# Side-chain edits at the interface of a thioredoxin minibinder

The starting design was an 82-residue minibinder, modelled against the active-site face of a thioredoxin from Basidiomycota.

Target sequence: MPVQVVESLEKFREIRSPDSSVFPLAPPIAHDPQINGDRVAIFDFWATWCGPCRLISPVFERLADQFPNADFYKVDVDDQGEIAQEVGVRAMPTFIAFKNGEKVKDLVGANLGGLQDMIKSVAV

Starting binder sequence: MKNLSFEELAREIKRLRRRMVRAIDRDDAEAARRLHARIGRLFDRAIRKIEEEGPEAVYYVLELLKGYGLPLEAARLRRAAQ

The binder's second and third helices lay against the target helix running from Gly51 to Arg62. A loop and short strand, binder residues 66 to 71, made backbone hydrogen bonds with target Ala110 and Met92, and the fourth helix reached target Trp49 and Arg90. Salt bridges joined binder Asp44 to target Arg54 and binder Arg79 to target Asp78.

All structures and binding outcomes here were computed, and none was measured. Each round edited the binder and compared the result with the reference, meaning the best design up to that point.

## 1. Ile50Val + Gly67Ile

With Ile50Val + Gly67Ile, predicted binding was far weaker than for the reference, and no reliable pose emerged. Binder Ile50, in the second helix, had only grazed target Leu55, while loop residue Gly67 had hydrogen-bonded to the backbone of target Ala110. A branched side chain may have strained the loop, although the edits were not separated.

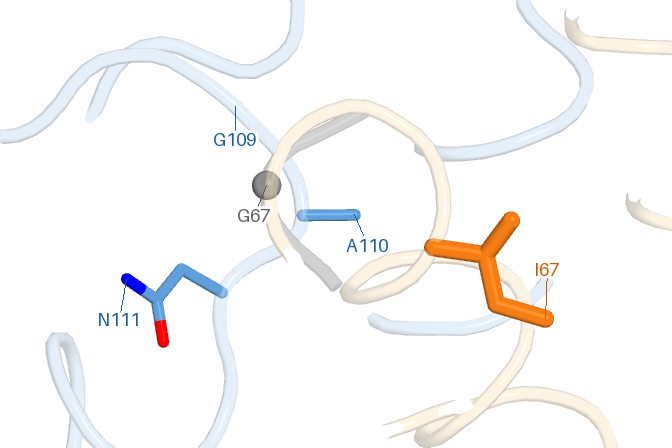
Gly67Ile overlaid on the reference pose near target Gly109, Ala110 and Asn111, with the old residue gray, the new one orange and the target blue. Only one of the repeated predictions is pictured each time, with dashes for its possible hydrogen bonds; some don't hold up in repeat predictions, and the text doesn't count them.

## 2. Leu70Phe

Carrying Leu70Phe, the binder was predicted to attach less firmly. This strand position kept its contacts with target Trp49 and Cys50 and its backbone bond to target Met92, and the ring also reached target Pro52. The contacts did not explain the decline.

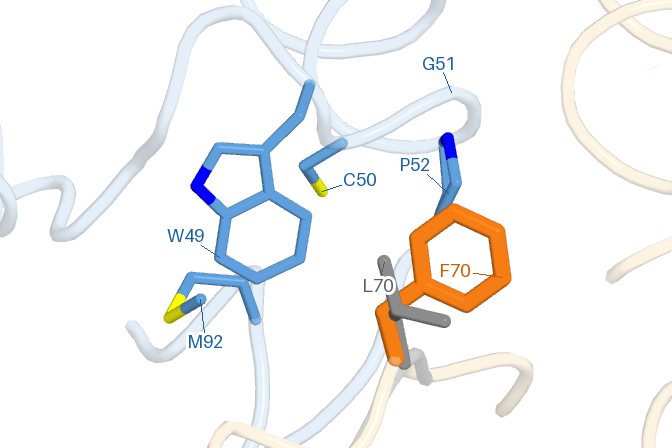
Leu70Phe beside target Trp49, Cys50, Pro52 and Met92.

## 3. Leu72Arg

Relative to the reference, Leu72Arg seemed in the models to strongly disfavor complex formation. Leucine, in the fourth helix, had nestled against target Trp49, Arg90 and Met92, and the variant could not be placed with confidence. Arginine probably brought charge into a largely nonpolar patch, close to another positive side chain.

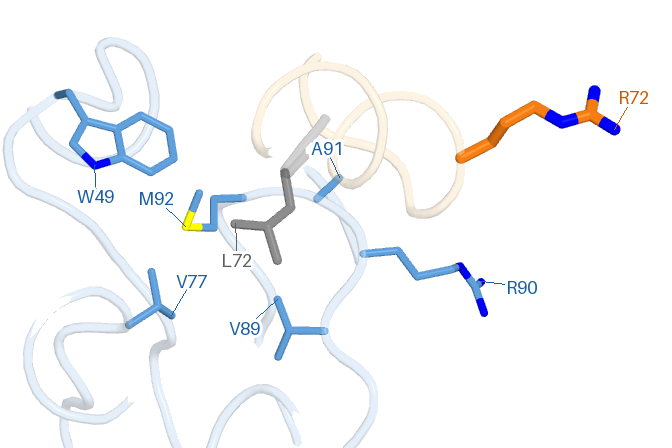
Leu72Arg overlaid on the reference pose near target Trp49, Arg90 and Met92.

## 4. Tyr68Lys

For Tyr68Lys, computed binding weakened. The binder's tyrosine had rested on target Pro52 and made a backbone bond with target Ala110, whereas lysine lost both and merely brushed target Gly109. A charged side chain presumably covered the proline poorly and let the strand shift.

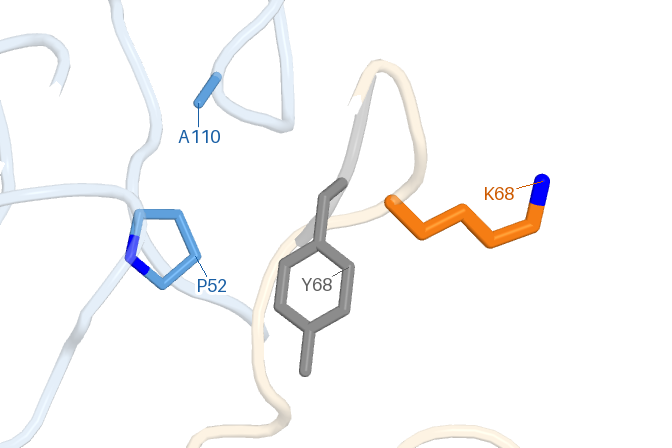
Tyr68Lys with target Pro52 and Ala110.

## 5. Asp44Asn + Leu65Asn

Carrying Asp44Asn + Leu65Asn, the binder was expected to attach far less firmly, and its position became uncertain. The first edit removed the charge that had paired with target Arg54. The second put a polar amide in the third helix, where leucine had lightly touched target Leu55 and Ala110. Either could have been responsible.

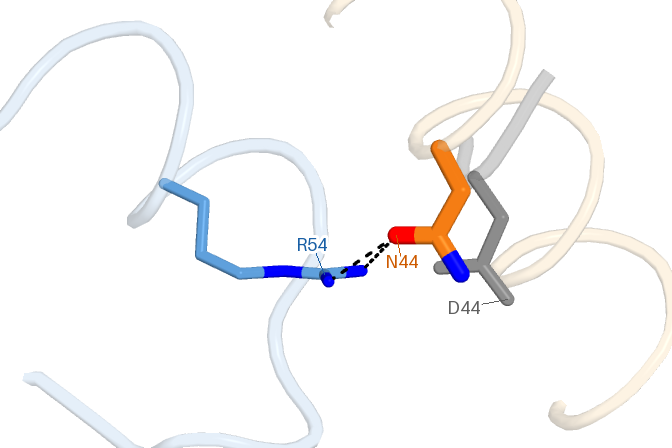
Asp44Asn beside target Arg54.

## 6. Gly67Tyr

Against the reference, Gly67Tyr was predicted to strongly disfavor complex formation, again without a dependable pose. This time the binder's glycine had been replaced alone. Glycine needs little room and adopts backbone angles that other residues resist, and either property may have mattered beside target Ala110.

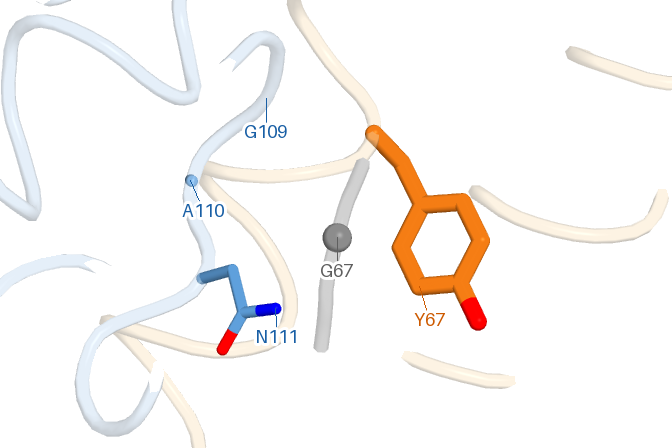
Gly67Tyr overlaid on the reference pose near target Gly109, Ala110 and Asn111.

## 7. Leu62Val

With Leu62Val, predicted binding fell sharply, and no trustworthy complex formed. Leucine had extended from the third helix to target Leu55, Ile56 and Leu112. Valine is also hydrophobic, but it is shorter and probably left this patch underfilled.

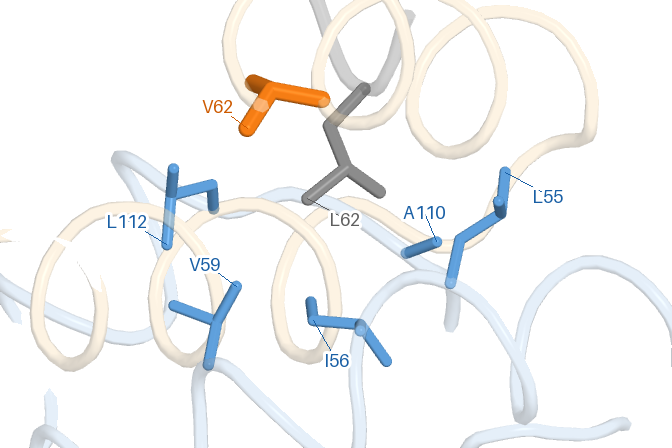
Leu62Val overlaid on the reference pose near target Leu55, Ile56 and Leu112.

## 8. Leu70Glu + Pro71Ala

Carrying Leu70Glu + Pro71Ala, the binder was predicted to hold far less firmly and found no clear pose. Glutamate placed a charge where leucine had met target Trp49 and Cys50. Alanine removed a rigid proline that had skimmed target Arg90 and Ala91. Burying the charge and loosening the strand were both plausible costs.

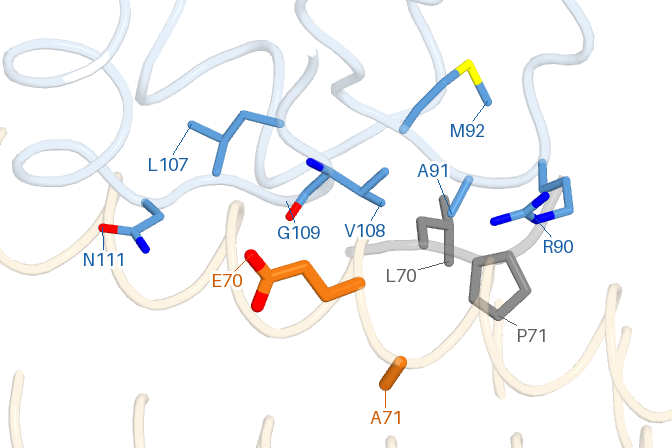
Leu70Glu + Pro71Ala overlaid on the reference pose near target Arg90, Ala91 and Met92.

## 9. Leu62Ile + Ala75Leu

Relative to the reference, Leu62Ile + Ala75Leu seemed to leave modelled complex formation about the same, and the pair was not kept. Isoleucine still met target Leu55, Ile56 and Leu112, while Leu75 in the fourth helix touched target Trp49 as alanine had. Preserving leucine's volume at position 62 may have been what valine failed to do.

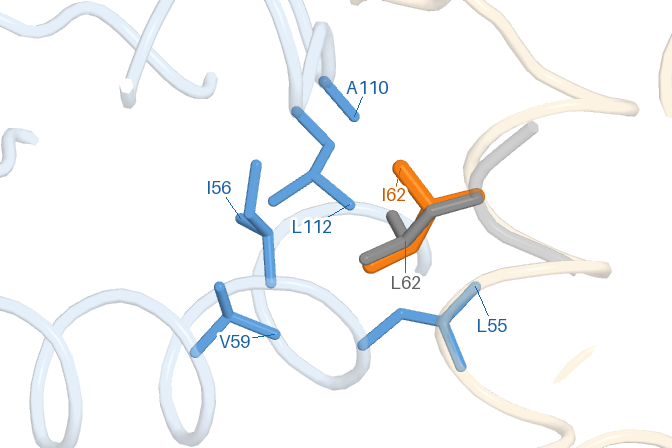
Leu62Ile among target Leu55, Ile56 and Leu112.

## 10. Leu65Glu

For Leu65Glu, computed binding was far weaker, with no reliable placement. The binder's leucine had made only marginal contact with target Leu55 and Ala110. A charge may have been costly so near these nonpolar residues, or the leucine may have supported the binder's own fold.

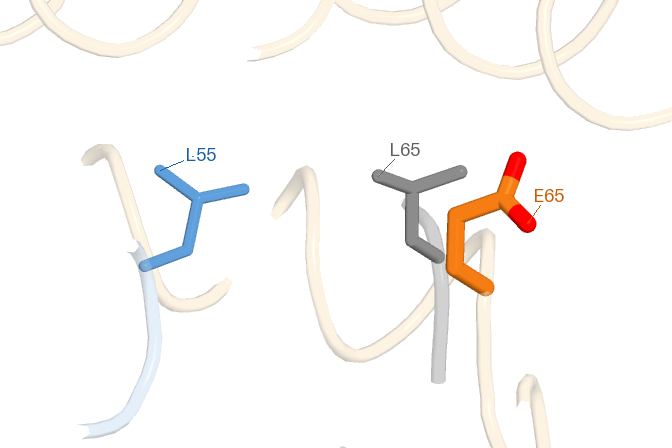
Leu65Glu near target Leu55.

## 11. Gly69Asn + Leu70Phe

Carrying Gly69Asn + Leu70Phe, the binder was predicted to attach more firmly, and this design became the reference. Glycine had just grazed target Met92 and Gly109, whereas asparagine lay against target Ala91 and Val108. Binder Phe70 made the same contacts as in round 2. Since Leu70Phe alone had fared worse, the gain appeared to depend on Asn69, either by itself or in cooperation with the ring.

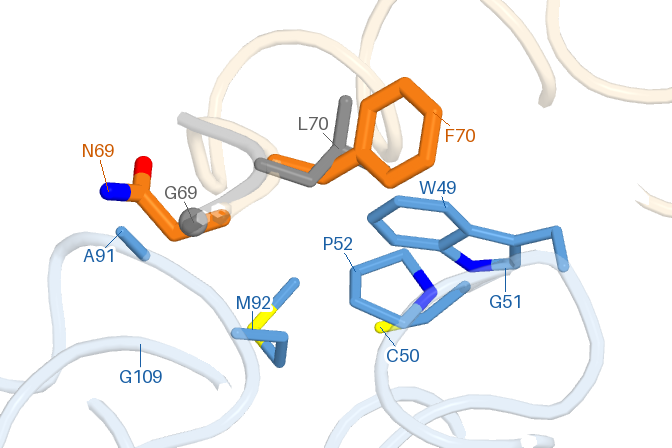
Gly69Asn + Leu70Phe with target Trp49, Cys50, Pro52, Ala91 and Met92.

## 12. Lys66Phe + Tyr68Pro

Relative to the new reference, Lys66Phe + Tyr68Pro was computed to strongly disfavor complex formation, leaving the pose unresolved. Binder Lys66, in the loop, had touched target Asn111, and Tyr68 had contacted target Pro52 and Ala110. Proline lacks an amide hydrogen and could have disrupted backbone pairing, though the phenylalanine may also have contributed.

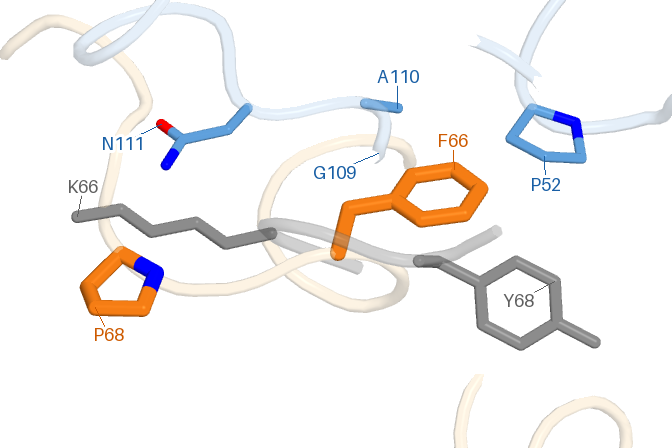
Lys66Phe + Tyr68Pro overlaid on the reference pose near target Pro52, Ala110 and Asn111.

## 13. Phe43Tyr + Ile50Leu

With Phe43Tyr + Ile50Leu, predicted binding weakened greatly. In the second helix, Tyr43 still covered target Gly51, Pro52 and Leu55, and Leu50 remained at the edge of target Leu55. The unchanged contacts offered no explanation, although a poorly accommodated hydroxyl was one possibility.

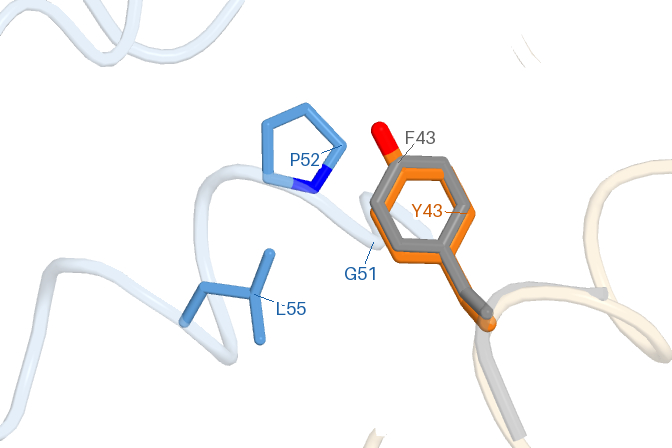
Phe43Tyr against target Gly51, Pro52 and Leu55.

## 14. Ile50Val + Leu62Phe

Carrying Ile50Val + Leu62Phe, the binder was expected to attach far less firmly. Binder Val50 touched target Leu55 as faintly as isoleucine had. Phe62 kept leucine's partners and added target Ala110, but binder Tyr59 lost contact with target Val59. The ring may have displaced its neighbor, though a cost from Val50 could not be excluded.

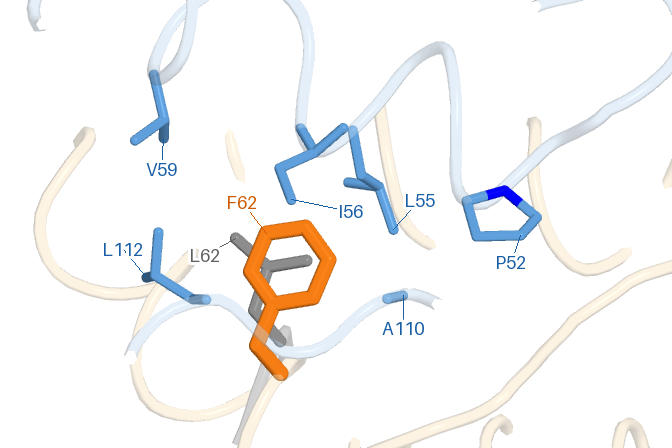
Leu62Phe among target Leu55, Ile56, Val59, Ala110 and Leu112.

## 15. Ile50Met + Arg78Pro

Against the reference, Ile50Met + Arg78Pro seemed in the models to disfavor complex formation. Methionine made fuller contact with target Leu55, which binder Val61 now also reached. However, binder Arg78 had lain against target Trp49 in the reference, and proline gave up that contact. This loss, or distortion of the fourth helix, may have outweighed the added packing.

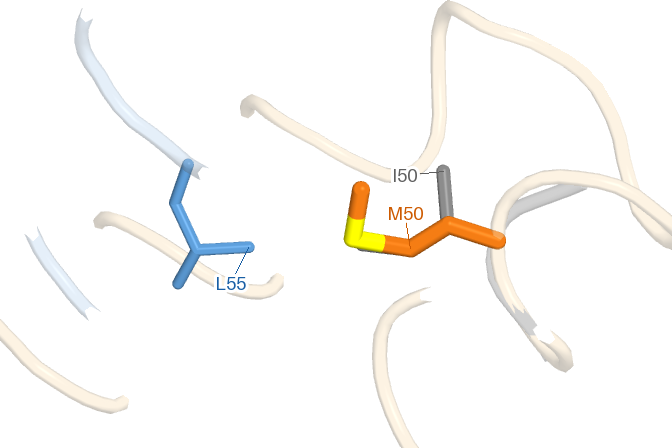
Ile50Met beside target Leu55.

## 16. Tyr59Trp + Ala75Leu

For Tyr59Trp + Ala75Leu, computed binding weakened. In the third helix, tryptophan retained tyrosine's contacts with target Val59 and Leu112 and extended to target Gln116. Binder Leu75 again simply met target Trp49. Added bulk brought no predicted benefit, and the contacts did not reveal why.

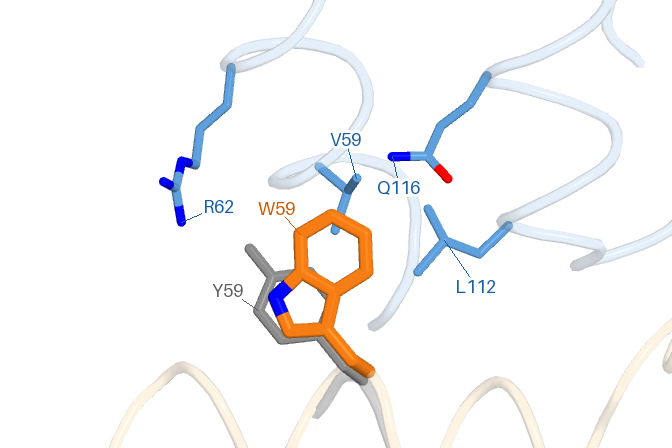
Tyr59Trp with target Val59, Arg62, Leu112 and Gln116.

## 17. Ile47Asp + Pro71Asp

Carrying Ile47Asp + Pro71Asp, the binder was predicted to hold less firmly. In the second helix, Asp47 traded isoleucine's packing against target Arg54 and Leu55 for a salt bridge with Arg54. Binder Asp71 stayed peripheral, and Tyr59 gained contact with target Arg62, but binder Arg78 left target Trp49. The new ion pair apparently did not repay the lost packing.

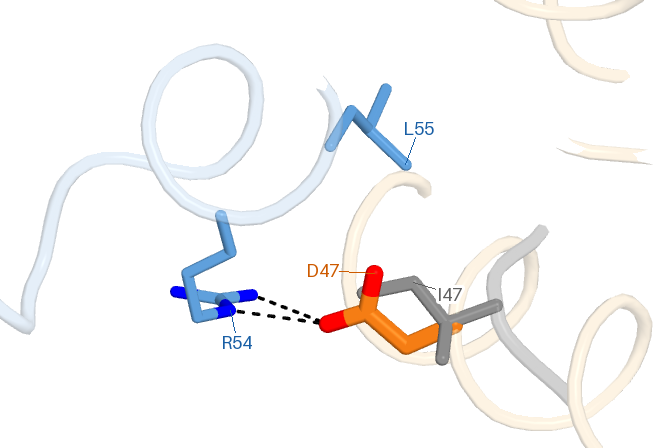
Ile47Asp beside target Arg54 and Leu55.

## 18. Tyr68Met

Relative to the reference, Tyr68Met was predicted to favor complex formation, and it was carried forward. Methionine preserved the contact with target Pro52 and the backbone bond to target Ala110. Binder Lys66 lost its contact with target Asn111, and Gly67 its bond to target Ala110, so the contacts alone did not explain the gain. A flexible side chain that, unlike lysine, was uncharged may have fitted the proline better.

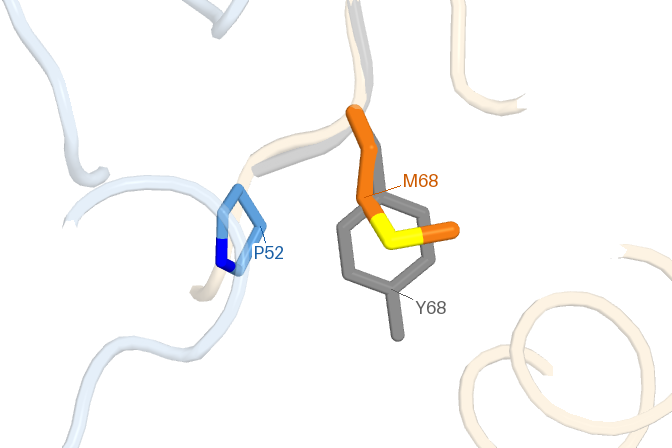
Tyr68Met against target Pro52.

## 19. Leu72Ile + Ala74Val

With Leu72Ile + Ala74Val, predicted binding improved, and both edits were kept. Isoleucine retained the packing against target Arg90 and Met92 and the backbone bond to Arg90. Valine reached target Trp49, where alanine had made no lasting contact. Binder Phe70 also gained target Gly51, and binder Glu73 formed a salt bridge with target Arg90. The fourth helix may have settled more closely, but neither edit could be credited alone.

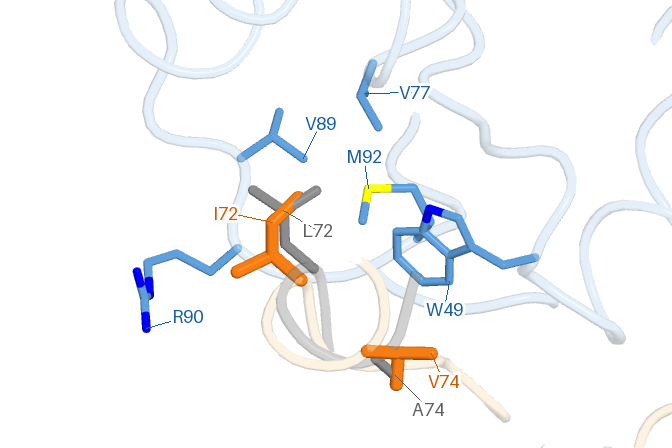
Leu72Ile + Ala74Val with target Trp49, Arg90 and Met92.

## What the predictions favored

The best design carried Tyr68Met + Gly69Asn + Leu70Phe + Leu72Ile + Ala74Val. It was predicted to bind far better than the starting design, with a confidently modelled interface.

Final binder sequence: MKNLSFEELAREIKRLRRRMVRAIDRDDAEAARRLHARIGRLFDRAIRKIEEEGPEAVYYVLELLKGMNFPIEVARLRRAAQ

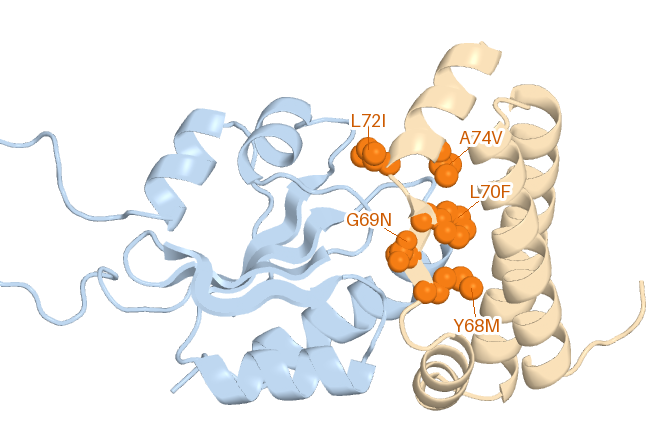
The whole final complex, with the target pale blue, the binder pale orange and side chains that differ from the start as orange spheres.

The predictions favored nonpolar cover for the target helix, supplied by binder Phe43, Ile47, Val58, Tyr59 and Leu62, with Asp44 pairing with target Arg54. Position 62 appeared to need an aliphatic side chain of leucine's size. Position 65 was best left as leucine despite its slight contact, and position 67 as glycine even though its hydrogen bond proved dispensable.

Along the strand, the models favored backbone pairing with target Ala110 and Met92, methionine at binder position 68 over target Pro52, and asparagine at 69 against target Ala91 and Val108. Phenylalanine at 70 was favored only in company with that asparagine. Beyond the strand, binder Ile72 met target Arg90 and Met92, Glu73 paired with target Arg90, and His36, Phe70, Val74, Ala75 and Arg78 surrounded target Trp49.

The predictions argued against charge at binder positions 65, 68 and 72 and, less certainly because the edits were paired, against charge at 47 and 70, proline at 68 and 78, and larger aromatics at 43, 59 and 62. Overall, they favored closely fitted, mostly nonpolar side chains around an intact strand, with acidic residues reserved for the target's flanking arginines.